Student: The target is a phosphopantetheine-binding protein from Actinomycetes: MHEEVRAVLRTVPKLAGVVDTLPVDADLWAAGMDSLTSVHVMVRLEDHFDLQFSEDALTRDTFGSIQAIAAAVSAVVASREGVTR

The starting minibinder is: NNNAPEGPINEEKKYEVAELMKELFKLVMAGKITKEQVDERAREIRKKIREGNISSELFRMFLALIVALWKGEITKERFASDFKKIHEALLALQ

Co-folded model of the target and the binder:
Amino acid sequence: MHEEVRAVLRTVPKLAGVVDTLPVDADLWAAGMDSLTSVHVMVRLEDHFDLQFSEDALTRDTFGSIQAIAAAVSAVVASREGVTR
Amino acid sequence: NNNAPEGPINEEKKYEVAELMKELFKLVMAGKITKEQVDERAREIRKKIREGNISSELFRMFLALIVALWKGEITKERFASDFKKIHEALLALQ
């Protein structure tokens, strides 16, 4: 999951220059994230993973790191596919 | 002669979308619109985006900024600055 997220972040010009060297827990806001970039990332994640984020996911913390984004994506995927077998 | 293939952006539809987004922006800034009314306008704008062969990316970014504003995650000043960038990017699409 983390490397798929990193690949998406690589497509966003503001972050493309740094994401390949960032640890998964590194602070993305310190690395160049801002409000417009975060919604750009969100839309690119939605298209890549074929999902839609809820309004509750639109927080600074959600886009705080690759790890935080991966957790948010995984939560949406789990709820869409169900959690029982 | 035939059904035109889906291809370049329809410029008239692009300008219609840009105008509708600016109208929505003004209503949001004024506090004169409910979430339900935003959703209704979004459906109209999405229809024109499809008719114009326009990427929905910029519009979806705009909707997310409206939500962020309503949640207090960004200021009105930040929202306006970000909208200006989206609006300019939309008009520059080819």

Tutor: All the structures and outcomes here are computed predictions, untested by experiment.

Student: Binder D82, in helix 4, hydrogen-bonds to target S35 and rests against target L36. Does D82Y give stronger predicted binding than the starting design, our incumbent?

Tutor: No, predicted binding weakens sharply, and the mutant has no reliable placement on the target. Tyrosine's bulky ring probably cannot reproduce the short aspartate's hydrogen bond.

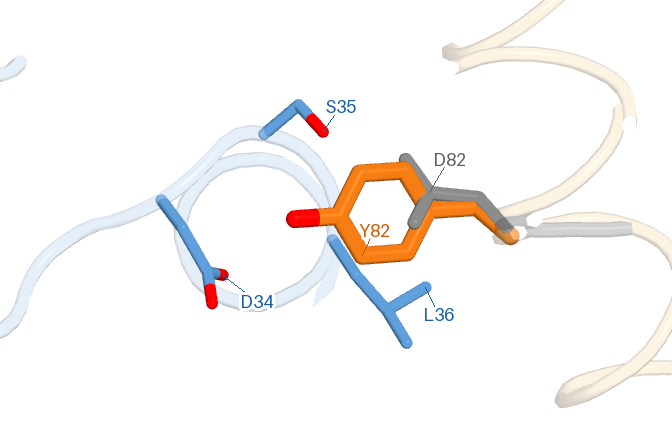
D82Y laid onto the incumbent's pose near target D34, S35 and L36, with the old side chain gray, the new one orange and target residues blue. Only one of the repeated predictions is pictured each time, with dashes for its possible hydrogen bonds; the text counts only contacts that most of the models share.

Student: Is D82I, replacing the same partner of target S35 and L36, predicted to be an improvement?

Tutor: No, a large step backward, again without a dependable pose. Isoleucine might suit L36, but its side chain cannot hydrogen-bond, which suggests that the link to S35 matters.

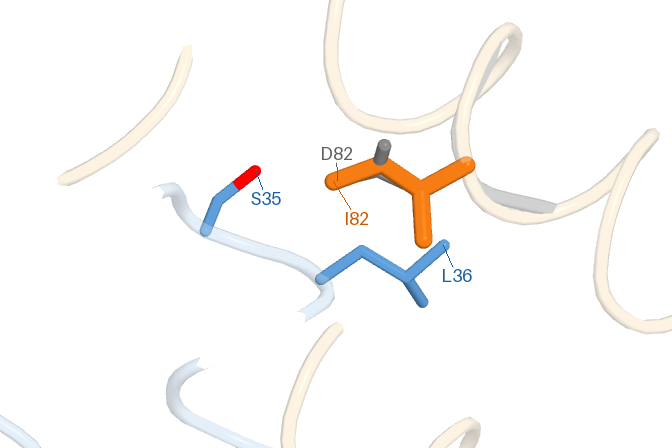
D82I laid onto the incumbent's pose beside target S35 and L36.

Student: Binder M61, in helix 3, lies against target L36, V39, H40 and V43. Is M61I expected to bind less well than the incumbent?

Tutor: Yes, much less well, and its docking is uncertain. Methionine is long and flexible enough to spread across this helical face. Isoleucine is also hydrophobic, but it is shorter and branches near the backbone, so it probably fits poorly.

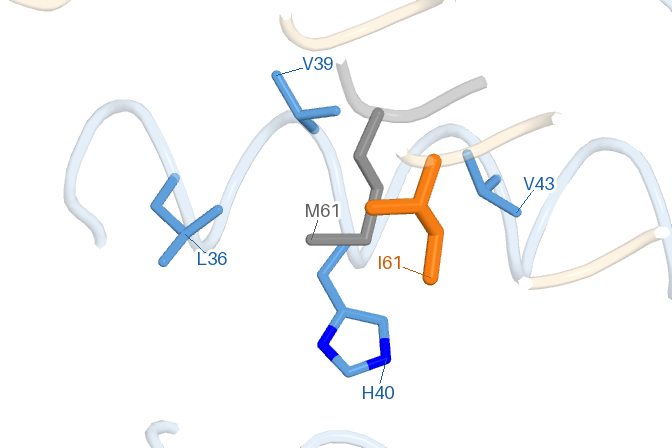
M61I with target L36, V39, H40 and V43.

Student: Binder I86, in helix 4, touches target L36. Does I86Q strengthen predicted binding?

Tutor: No, it weakens it greatly, and no convincing complex emerges. A polar amide is likely a poor substitute for isoleucine in covering the greasy L36.

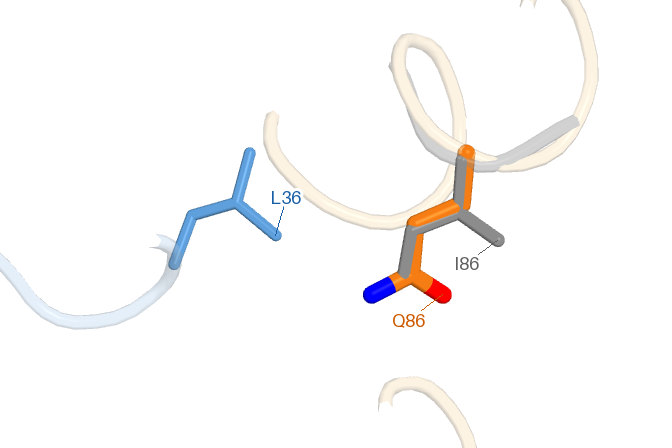
I86Q laid onto the incumbent's pose next to target L36.

Student: Binder I54 sits in a loop and has no consistent contact with the target. Is I54V a predicted improvement?

Tutor: Yes, an improvement, and this mutant becomes the incumbent. Valine makes no consistent contact either, so the interface doesn't explain the gain. The smaller side chain may help the loop settle.

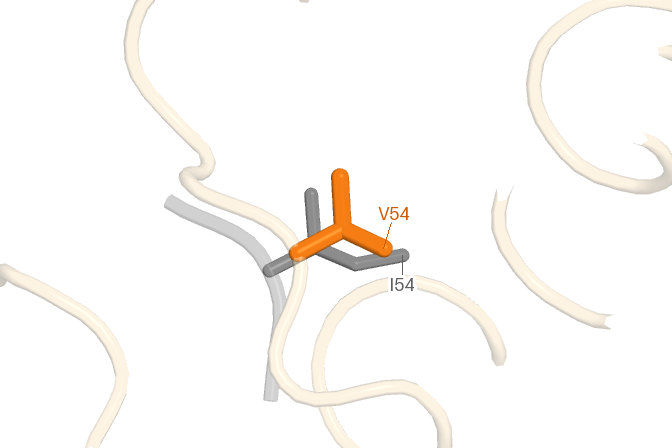
I54V, with no target residue close enough to be drawn.

Student: Binder L65, in helix 3, meets target V39. Is L65I expected to bind less well than the new incumbent?

Tutor: Yes, far less well, with no trustworthy pose. The two side chains are isomers, so shape is the likely issue. Isoleucine's earlier branch may spoil the fit against V39, and it is less favorable in a helix.

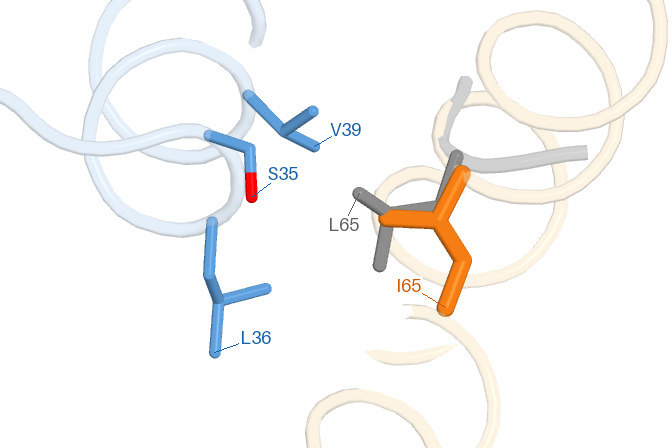
L65I with target S35, L36 and V39.

Student: Binder E6, in the N-terminal loop, has no lasting hold on the target. Does E6T bring stronger predicted binding?

Tutor: No, it is predicted to be much weaker. Threonine has no lasting hold either, and the contacts leave the drop unexplained.

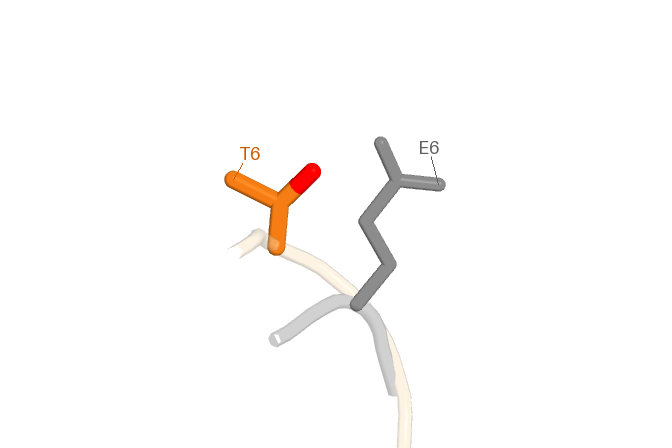
E6T, with no target residue near enough to show.

Student: Binder K71, in helix 3, hydrogen-bonds to the backbone of target E55 and L58. Is K71Y predicted to improve on the incumbent?

Tutor: No, a step backward. Tyrosine leans on target E55 and D56, and binder E73 gains a hydrogen bond to the backbone of target R60, but the lysine's bonds are gone. Its charged amino group, able to donate to several carbonyls at once, probably suits this acidic spot better than a ring does.

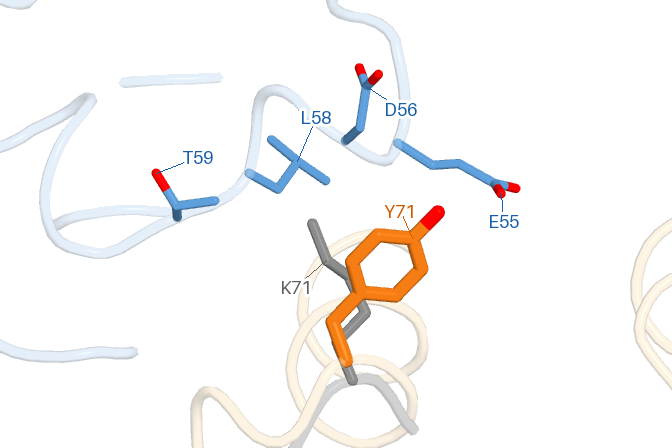
K71Y with target E55, D56, L58 and T59.

Student: Binder N3, also in the N-terminal loop, has no regular partner on the target. Is N3D expected to bind less well?

Tutor: Yes, much less well, and the mutant cannot be placed with confidence. The added negative charge might repel target D47, but with no established contact that is only a guess.

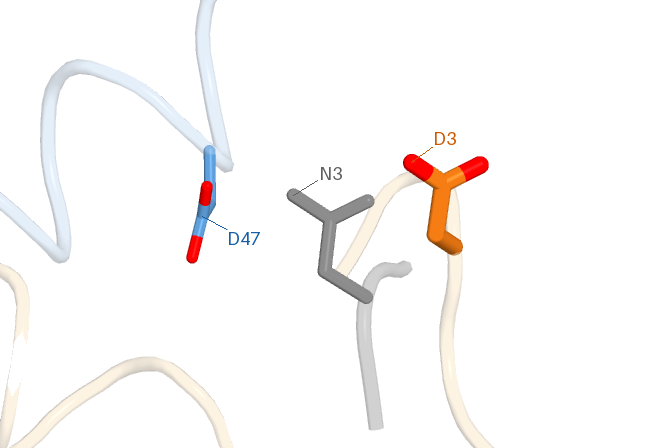
N3D laid onto the incumbent's pose, with target D47.

Student: Does L65F, changing the binder leucine that meets target V39, give stronger predicted binding?

Tutor: No, it falls steeply, and the pose is unreliable. The ring may be too large for the space. Since isoleucine also fares badly, this position seems to need leucine's shape as well as its hydrophobicity.

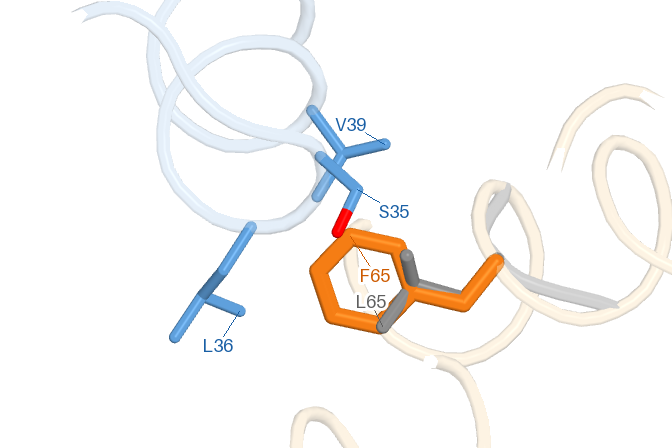
L65F laid onto the incumbent's pose by target S35, L36 and V39.

Student: Binder E73, in the loop after helix 3, rests on target T59. Is E73L a predicted improvement?

Tutor: Yes, a large one. The new incumbent carries I54V+E73L. The leucine settles against target L58, which binder V67 also touches. It plausibly extends that hydrophobic patch while removing a negative charge from the neighborhood of target E55 and D56.

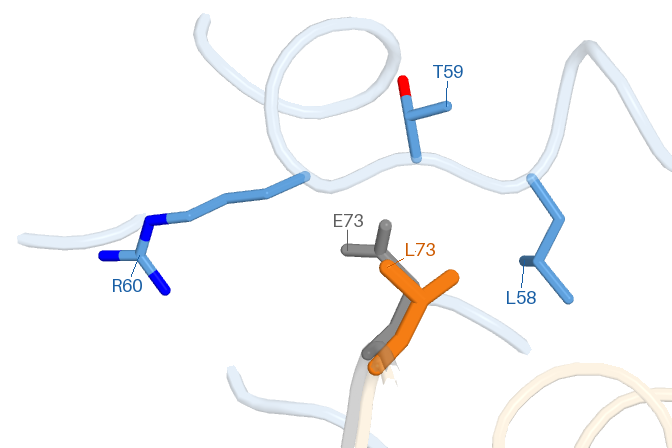
E73L with target L58, T59 and R60.

Student: Binder V67, in helix 3, contacts target E55 and L58. Is V67L expected to bind less well than this incumbent?

Tutor: No, about as well, so the incumbent stays. Leucine touches the same residues. There seems to be room for the extra carbon, but little to gain from it.

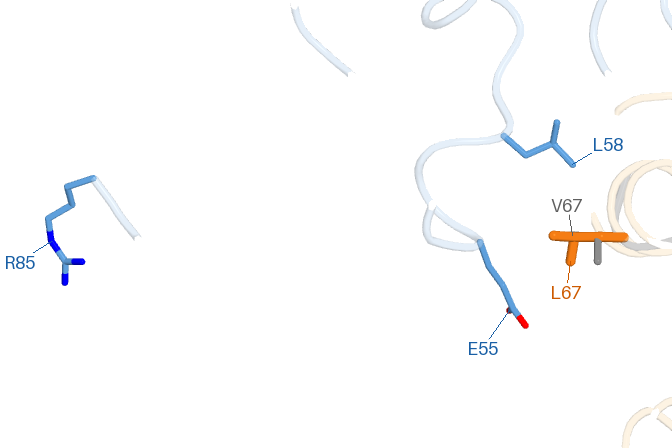
V67L with target E55, L58 and R85.

Student: Binder A68, in helix 3, only grazes target L58. Does A68L strengthen predicted binding?

Tutor: No, it roughly matches the incumbent and isn't kept. The leucine makes fuller contact with target L58, but binder L73 loses its own contact there, and binder E57 loses its hydrogen bond to target H40. The gain and losses may cancel, with the two binder leucines competing for one surface.

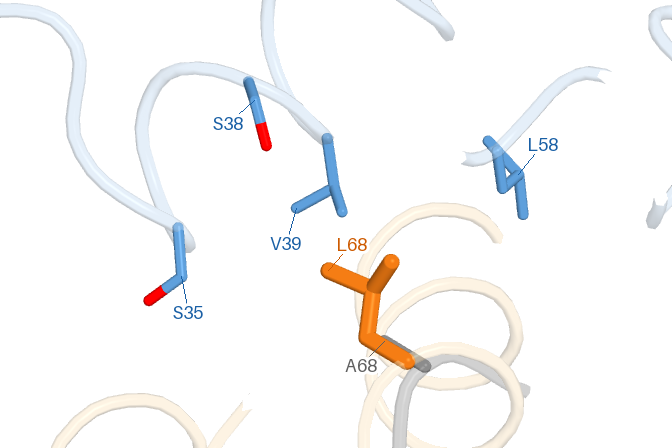
A68L with target S35, S38, V39 and L58.

Student: Binder R78, in helix 4, lies against target S35. Is R78A predicted to be an improvement?

Tutor: No, roughly equal, and the incumbent keeps its arginine. Alanine no longer holds any contact with the target, so the arginine's touch on S35 apparently contributes little.

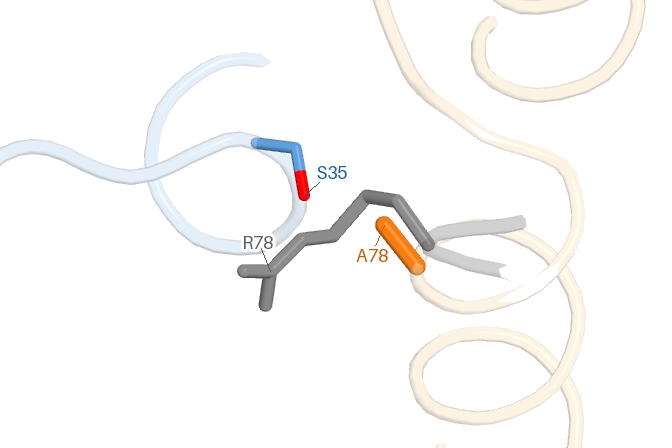
R78A beside target S35.

Student: Binder D82 still bonds to target S35 and touches L36. Is D82S expected to bind less well?

Tutor: Yes, far less well, with no credible docking. Serine can hydrogen-bond, but it is shorter and uncharged. With tyrosine and isoleucine also doing poorly, the likely requirement is the carboxylate's particular reach and charge.

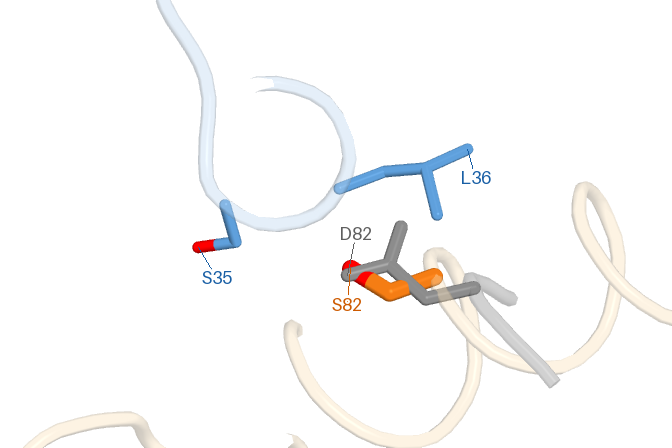
D82S laid onto the incumbent's pose at target S35 and L36.

Student: Does N3Y, at that binder loop position with no regular target partner, give stronger predicted binding?

Tutor: No, it is about level with the incumbent and isn't carried forward. Tyrosine finds no regular partner either. Tolerating a neutral ring fits the idea that aspartate's charge is the trouble here, though the contacts cannot confirm it.

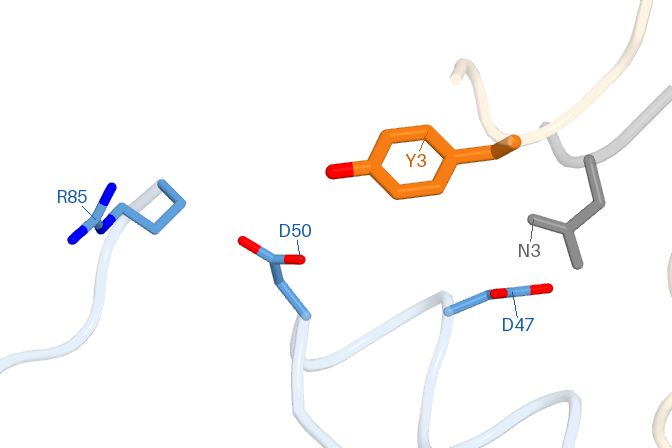
N3Y with target D47, D50 and R85.

Student: Which design comes out best overall?

Tutor: I54V+E73L, which is predicted to bind far better than the starting design and has a confidently modelled interface. Its sequence is: NNNAPEGPINEEKKYEVAELMKELFKLVMAGKITKEQVDERAREIRKKIREGNVSSELFRMFLALIVALWKGLITKERFASDFKKIHEALLALQ

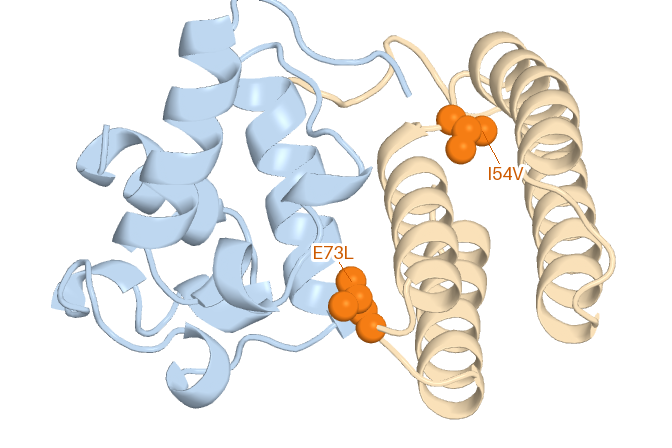
The final complex, with the target pale blue, the binder pale orange and the changed side chains, V54 and L73, as orange spheres.

Student: What does this target want from a binder?

Tutor: The predictions favor closely fitted hydrophobic side chains over the target helix bearing L36, V39 and V43. That means flexible methionine at binder position 61, leucine at 65 and a nonpolar residue such as isoleucine at 86. Binder A64 also covers target V39 and M42, though no mutant tests it. Target L58 offers another hydrophobic patch, best served here by leucine at binder 73 alongside valine or leucine at 67.

They also favor specific polar anchors: binder D82 for target S35, and binder K71 for the backbone of target E55 and L58. Salt bridges join binder K35 to target E55, binder E57 to target R44, and binder R60 to target E46 and D47, but their importance is untested.

On the binder, the predictions argue against replacing D82, putting isoleucine at 61 or 65, placing an aromatic ring at 65 or 71, or making 86 polar. Extra bulk at 67 or 68 brings no computed gain, and R78 looks dispensable. Away from the interface, they favor V54 and disfavor D3 and T6, for reasons the contacts do not reveal.